Side-chain edits in a minibinder against a bacterial GlcNAc-PI de-N-acetylase

The target was a bacterial GlcNAc-PI de-N-acetylase, with the sequence: MEKIGKILVISAHPDDPELSCGGSIAKWTAEGKEVIYIICTDGNKGSKDLEMNPYQLAALREREQEAAAQLLGVQRVIFLRHHDGELEVNSILKVELALLIRYIKPDLVITHDPWRPYLIHPDHRAVGIAVTDAIVAARDHLFFPAFLAIGLDAHRPKSIYYTFPEKPDIIVDITEFIEIKLRAIAQHSTQIETIPDWQERIKQMGARFGEKECLAYAEIFKQVEL

The starting minibinder had the sequence: SRKERQAEIFMDQGFEVLKKYKGLFDDVKGDKVIDFVLIYLTQVYDRANEIIDANDDATDDELRKIAEVETELIFAKTYKEHRAELAQ

Structure prediction before any mutation:
């Protein structure tokens, strides 16, 4: 079943989509699929520079994310601008996500695997759980019935892909897209400028994911059909 | 939790206000309506938490009465502040 025309990637921080699925995104946009991002937080705590202004960092990271998305052929980036490290699984995050899922009407939603053991970043856990809850709310008219009154009908995506999963069951060959993935990651200058050998580390991870299928480079997911 | 359940009282009332004033958006582009709704509901949620935190002993009925007033006031303020954006 490859009736996927519209893909919604929902991530906690700027750079998350490129790191987890940048090769797959480039492949799918090259196939003519529409990809849209939701970035939940501003990433304003993602610097070790004690003189960095968090509001300036948030602004820089938005521009970096837009540049990376443009290279991958992403149609739109939506920023929710919650503060980095402060995200909670709460009513407002679920409402925002359910509303946007009904409005965008994606066939596939991609997000963090919140069940991965030792996932220490609280925002990744919060987004993974909130997206999962929001998909249930978006597809069932008994959740948020007031959305119908403002013209947002229930919508059921076909599946969810979880990135960096505990138990992967989807493997995407990105061999022809590894270089554009690296270029997209490179747009996140504030994040990679102090990481030596980051390109080799990304390639090694892709090679490890592809090894079982004899692919030079791959990205992996856990799928849940809806 | 009890706090999230009480916040839902305000969110439900915010939805009723959106329904009441839906006609103000008849000639507004869909993406601008979505932006407005997200801003409005976020402000309702933030205000709800302030009120709940300040009123540990409030009953649900007392909170509903407060929500009826607060969600209307927030709508009027938000609409006034974002009128130009809705016109684009």
């Amino acid at each position: 079943m490859e009736k996927i025309g519209k893909i919604l990637v929902i991530s906690a921080h700027p750079d998350d989509p490129e790191l987890s699925c940048g090769g797959s995104i480039a492949k799918w946009t090259a196939e003519g699929k529409e990809v849209i991002y939701i970035i939940c937080t501003d990433g304003n705590k993602g610097s070790k520079d004690l003189e960095m202004n968090p509001y300036q960092l948030a602004a820089l990271r938005e521009r970096e994310q837009e540049a990376a998305a443009q290279l991958l052929g992403v149609q739109r980036v939506i920023f929710l601008r919650h503060h980095d490290g402060e995200l909670e699984v709460n009513s407002i995050l679920k409402v925002e996500l359910a509303l946007l899922i009904r409005y965008i009407k994606p066939d596939l939603v991609i997000t963090h695997d919140p069940w991965r053991p030792y996932l220490i970043h609280p925002d990744h856990r919060a987004v993974g759980i909130a997206v999962t809850d929001a998909i249930v709310a978006a597809r069932d008219h008994l959740f948020f019935p007031a959305f119908l009154a403002i013209g947002l009908d229930a919508h059921r995506p076909k599946s969810i892909y979880y990135t960096f999963p505990e138990k992967p069951d989807i493997i995407v060959d990105i061999t022809e897209f590894i270089e554009i993935k690296l270029r997209a990651i490179a747009q996140h200058s504030t994040q990679i400028e102090t990481i030596p050998d980051w390109q080799e580390r990304i390639k090694q991870m892709g090679a490890r994911f592809g090894e079982k299928e004899c692919l030079a480079y791959a990205e992996i997911f856990k799928q849940v059909e809806l | 939790s009890r706090k999230e359940r009480q916040a839902e009282i305000f969110m439900d009332q915010g939805f009723e206000v959106l329904k009441k004033y839906k006609g103000l958006f008849d000639d507004v582009k869909g993406d601008k309506v979505i932006d407005f709704v997200l801003i409005y509901l976020t402000q309702v949620y933030d205000r709800a938490n302030e009120i709940i935190d300040a009123n540990d002993d409030a009953t649900d009925d007392e909170l509903r009465k407060i929500a009826e007033v607060e969600t209307e006031l927030i709508f009027a303020k938000t609409y006034k502040e974002h009128r130009a954006e809705l016109a684009q």

Every structure and binding outcome described here was predicted by computation rather than measured.

The first trial, Ile34Val in the binder's second helix, was predicted to be neutral. Isoleucine had packed against Leu99, Tyr103 and Leu152 of the target; valine, one carbon smaller, kept the first two and lost Leu152. That contact appeared dispensable, and the starting design remained the incumbent, the best design so far.

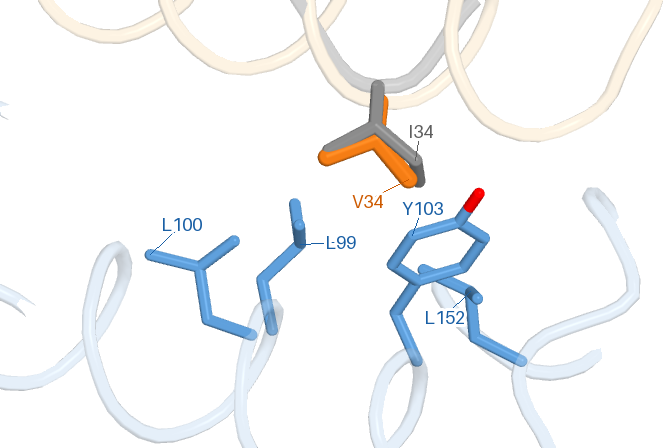
Ile34Val beside target Leu99, Leu100, Tyr103 and Leu152, with the old side chain in gray, the new one in orange and target residues in blue. Only one of the repeated predictions is pictured each time, with dashes for its possible hydrogen bonds; the discussion ignores those that don't recur across predictions.

In the second trial, Phe15Trp in the binder's first helix was predicted to be deleterious. Phenylalanine had rested in a hydrophobic patch formed by target Val95, Phe144, Ala146 and Phe147. With tryptophan the binder could not be placed confidently, perhaps because the patch had no room for the larger ring system.

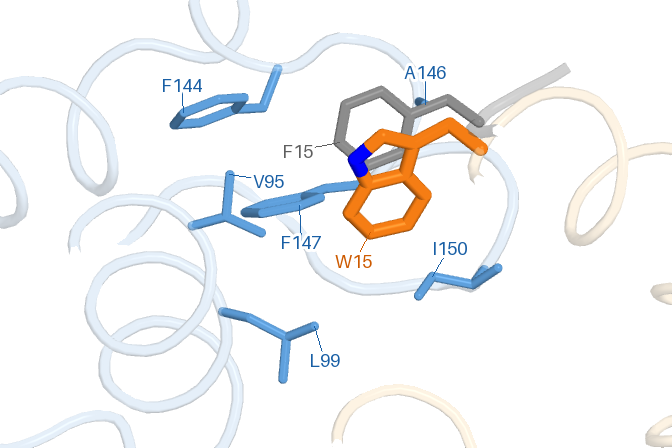
Phe15Trp with target Val95, Leu99, Phe144, Ala146, Phe147 and Ile150.

The third trial, Phe15Lys, was also predicted to be deleterious and gave no reliable bound arrangement. Lysine would have brought a charge into the same nonpolar patch, with no evident partner to offset the cost of shedding water. Together the two variants suggested that both size and hydrophobicity mattered, and Phe15 stayed.

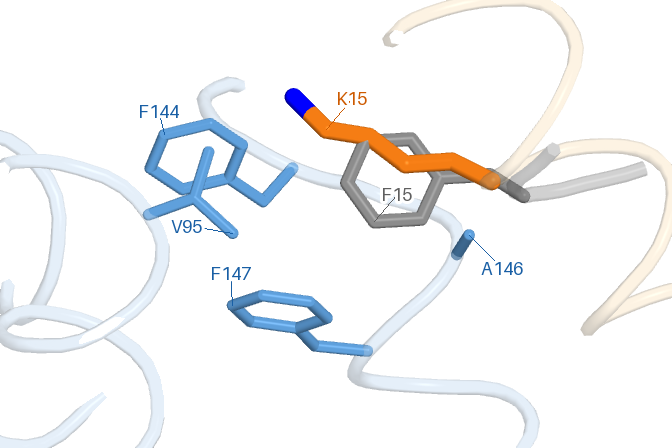
Phe15Lys with target Val95, Phe144, Ala146 and Phe147.

For the fourth trial, Lys22Arg in the first helix, the prediction was neutral. Both side chains lay against target Ala149, whose methyl group offers nothing to the extra hydrogen-bond donors of arginine. The incumbent kept its lysine.

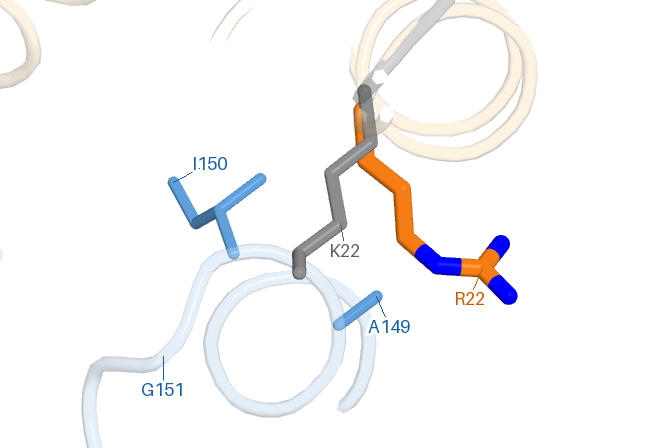
Lys22Arg near target Ala149, Ile150 and Gly151.

The fifth trial, Leu38Phe in the second helix, was predicted to be deleterious. Leucine had fitted against Glu96, Leu99 and Leu100 on a target helix, whereas the phenylalanine variant had no dependable placement. Hydrophobicity alone seemed insufficient, and a rigid ring may have been the wrong shape for this surface.

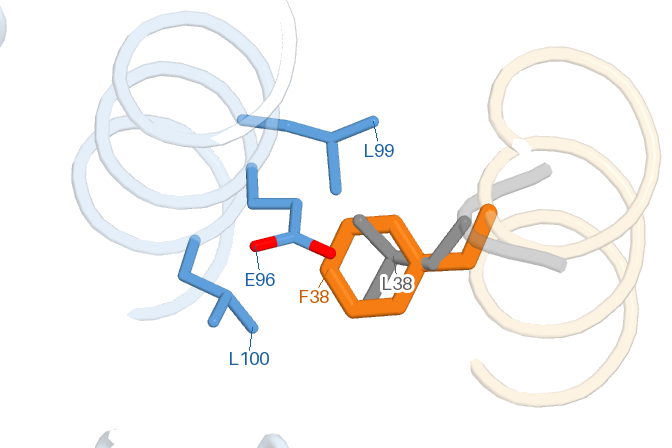
Leu38Phe with target Glu96, Leu99 and Leu100.

Leu38Glu, the sixth trial, was likewise predicted to be deleterious, and again the complex was too uncertain to show new contacts. A carboxylate would plausibly suit the two target leucines poorly and be repelled by target Glu96. Leu38 was retained.

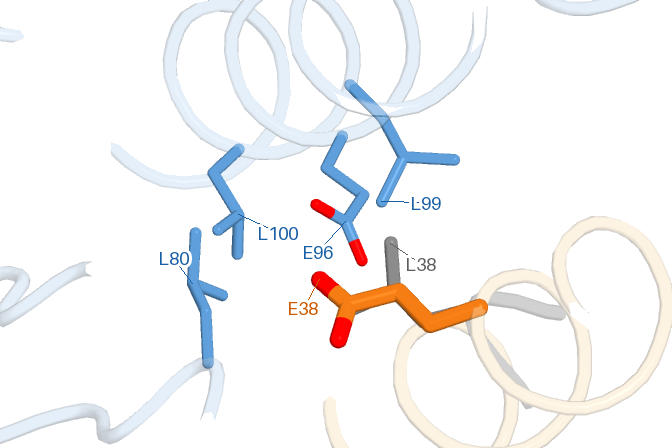
Leu38Glu with target Leu80, Glu96, Leu99 and Leu100.

In the seventh trial, Met11Leu in the first helix was predicted to be beneficial. Methionine had only grazed target Ile92. Leucine packed against target Ser91, and binder Glu8 gained a hydrogen bond to that serine. The less flexible leucine may have helped seat this stretch of helix, and the variant became the incumbent.

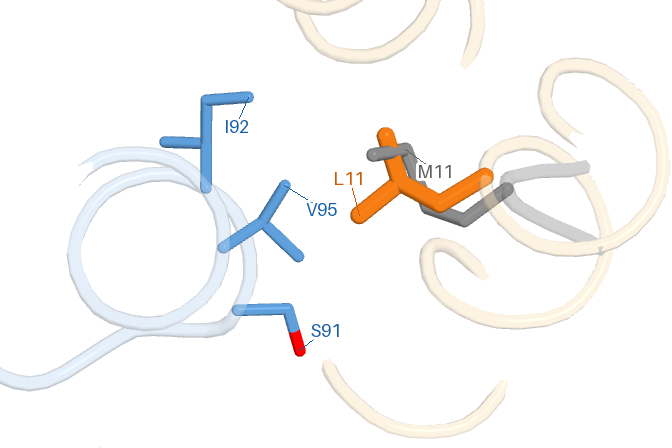
Met11Leu with target Ser91, Ile92 and Val95.

The eighth trial, Tyr45Asp in the second helix, was predicted to be deleterious and was set aside. Tyrosine had covered target Asn90 and Ile92, but aspartate reached only Ile92. Binder Leu11 gained contact with target Ile92 while binder Leu38 lost target Leu99, suggesting that removing the ring shifted the packing well beyond its own position.

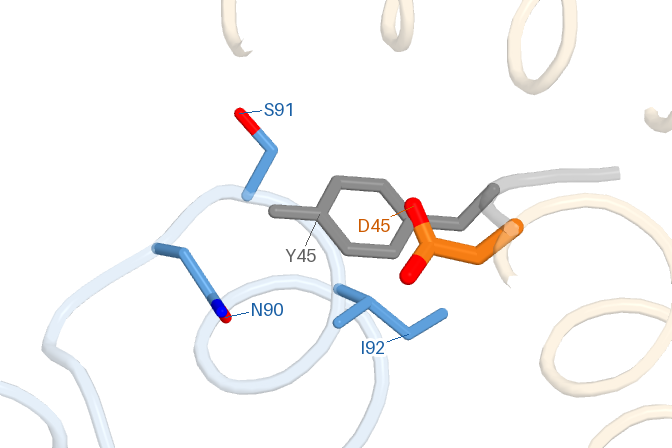
Tyr45Asp with target Asn90, Ser91 and Ile92.

Ile34Ala, the ninth trial, was predicted to be strongly deleterious. Where isoleucine had touched target Leu99, Tyr103 and Leu152, alanine left no trustworthy model of the complex. Since valine had been tolerated, the position probably needed a minimum of hydrophobic bulk that a lone methyl group could not supply. Ile34 stayed.

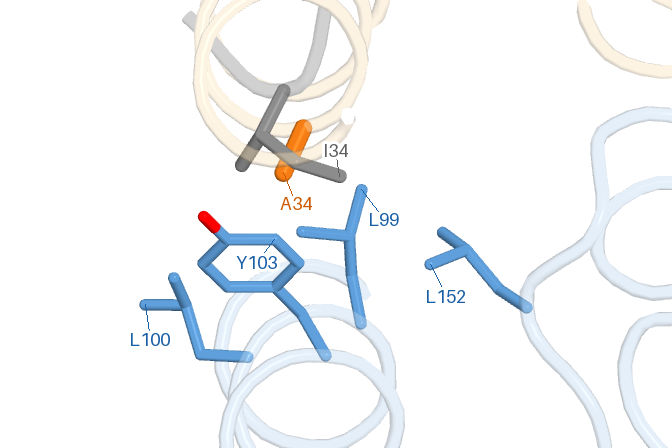
Ile34Ala with target Leu99, Leu100, Tyr103 and Leu152.

In the tenth trial, Thr42Arg in the second helix was predicted to be strongly beneficial. Threonine had made a hydrogen bond to target Glu96. Arginine formed a salt bridge with that glutamate, donated a hydrogen bond to the backbone of target Leu80, and both packed against and hydrogen-bonded to target His82. Its long reach and charged guanidinium group apparently tied the target's helix and loop into one network, outweighing the lost packing between binder Asp31 and target Tyr103. Arg42 joined Leu11 in the incumbent.

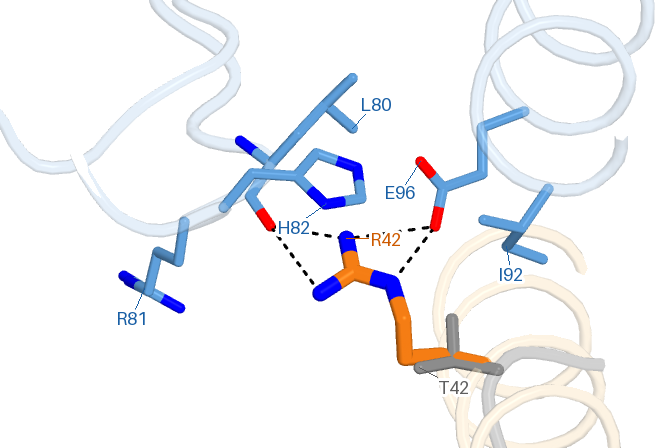
Thr42Arg with target Leu80, Arg81, His82, Ile92 and Glu96.

The eleventh trial, Glu8Met in the first helix, gave a neutral prediction. Methionine gave up the hydrogen bond to target Ser91 but still lay against it, and also reached target Phe144. Elsewhere, binder Leu18 gained packing with target Ile150, binder Glu4 lost packing with Ser91, and binder Phe15 lost target Val95 and Phe144. Gains and losses may have cancelled, and Glu8 was kept.

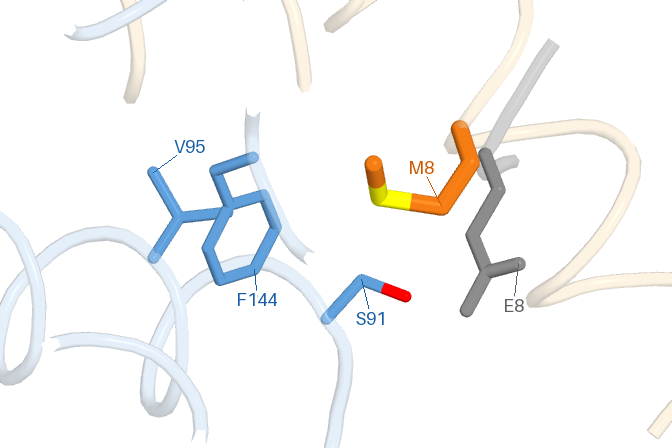
Glu8Met with target Ser91, Val95 and Phe144.

Gly30Pro in the second helix, the twelfth trial, was predicted to be neutral. Glycine and proline each only brushed target Tyr103, so the interface appeared indifferent despite their very different backbone flexibility. The incumbent was unchanged.

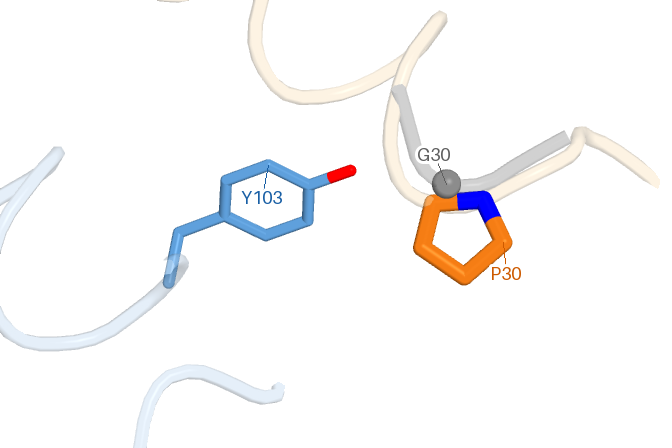
Gly30Pro near target Tyr103.

In the thirteenth trial, Glu4Leu in the first helix was predicted to be deleterious. Glutamate had packed against target Asn90 and Ser91 and hydrogen-bonded to both the backbone and side chain of the serine. Leucine kept only the Asn90 contact. Although binder Asp31 regained its packing with target Tyr103, the missing hydrogen bonds probably mattered more, and Glu4 remained.

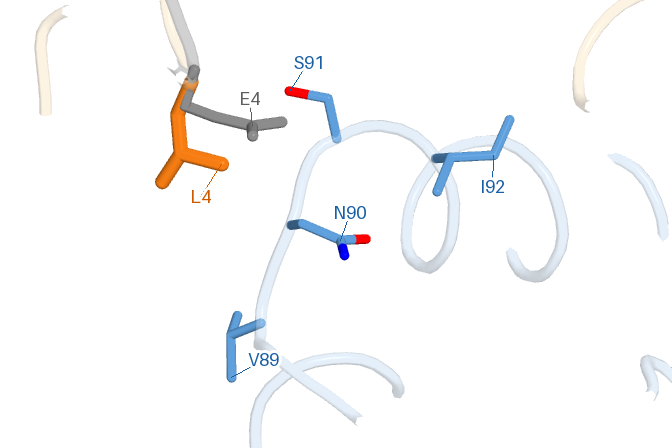
Glu4Leu with target Val89, Asn90, Ser91 and Ile92.

The fourteenth trial, Val33Tyr in the second helix, was predicted to be beneficial. Valine had made no consistent contact, whereas the longer tyrosine reached target Ile150. Binder Phe15 also gained Ile150, and binder Asp31 packed against target Tyr103 again. In exchange, binder Glu4, Phe15 and Val37 lost packing with target Ser91, Phe144 and Ile150, respectively. Better aromatic coverage of Ile150 may explain the net gain, and Tyr33 entered the incumbent.

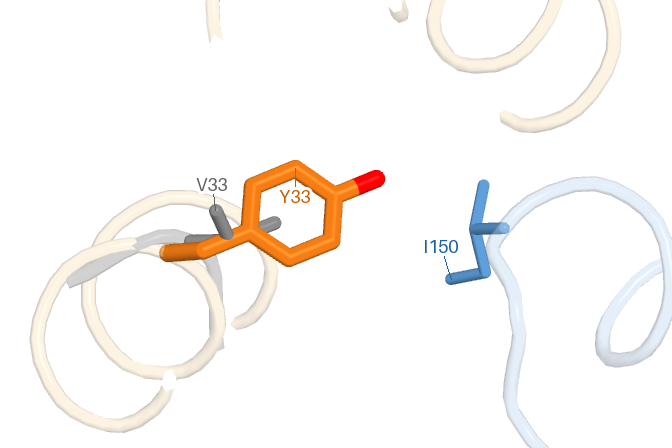
Val33Tyr beside target Ile150.

Arg42His, the fifteenth trial, was predicted to be strongly deleterious. Histidine made a hydrogen bond to target Glu96, much as threonine had, but lost the salt bridge and the contacts with target Leu80 and His82. New packing between binder Asp31 and target Arg76 did not compensate. A shorter, mostly uncharged side chain seemed unable to span this site, so Arg42 stayed.

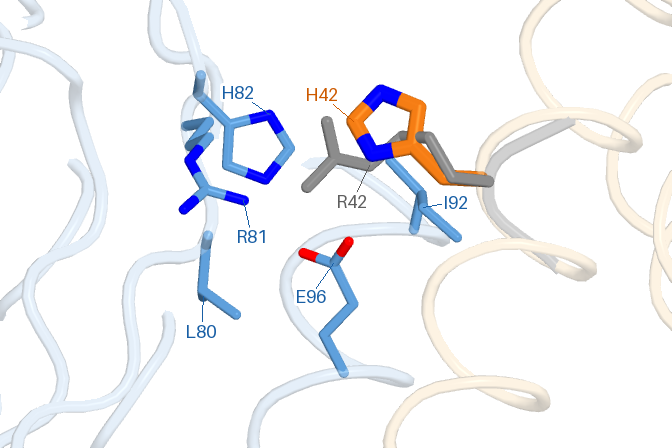
Arg42His with target Leu80, Arg81, His82, Ile92 and Glu96.

In the sixteenth trial, Leu41Phe in the second helix was predicted to be strongly deleterious. Leucine had lightly touched target Ile92, Val95 and Leu99. Phenylalanine packed against the latter two, while binder Phe15 lost Val95. The ring may have crowded its neighbours, but the contacts alone did not explain so large a penalty. Leu41 was retained.

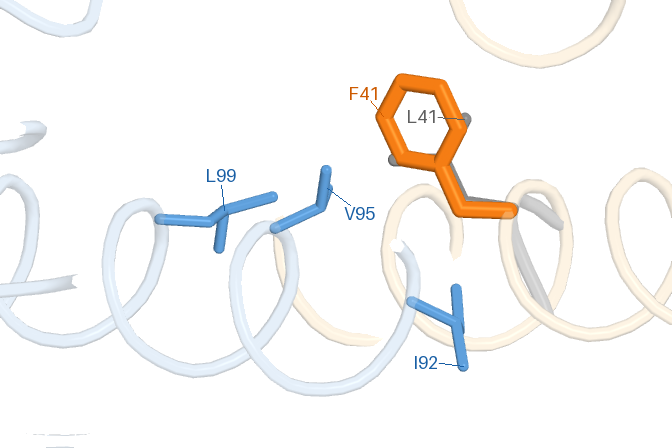
Leu41Phe with target Ile92, Val95 and Leu99.

The best design overall was the incumbent from the fourteenth trial, carrying Met11Leu, Val33Tyr and Thr42Arg. It ranked far above the start in the predictions and had a confidently modelled interface. Its sequence was: SRKERQAEIFLDQGFEVLKKYKGLFDDVKGDKYIDFVLIYLRQVYDRANEIIDANDDATDDELRKIAEVETELIFAKTYKEHRAELAQ

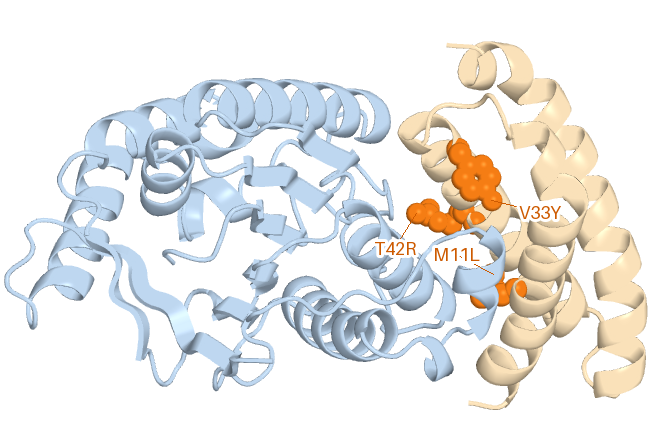
The whole final complex, with the target in pale blue, the binder in pale orange and the side chains that differ from the start as orange spheres.

Against this target, the predictions favored a closely fitted hydrophobic centre. Binder Phe15 met target Val95, Ala146, Phe147 and Ile150, and binder Tyr33 added a second ring against Ile150. Binder Ile34, Val37 and Leu38 supplied branched aliphatic side chains around target Leu99, with valine also acceptable at position 34. Binder Leu11 and the aromatic Tyr45 extended the packing to the target stretch from Asn90 to Ile92.

Around that centre, the predictions favored specific polar partners: above all, arginine at binder position 42 to link target Glu96, His82 and Leu80, and also glutamate at position 4 for target Ser91. Binder Asp31 and Asp35 formed salt bridges with target Arg76 in the final model, although no trial tested them. Binder positions 8, 22 and 30 tolerated the one substitution tried at each. The changes to avoid were larger rings at positions 15, 38 and 41, lysine at 15, glutamate at 38, a nonpolar replacement at 4, and much shorter side chains at 34, 42 and 45.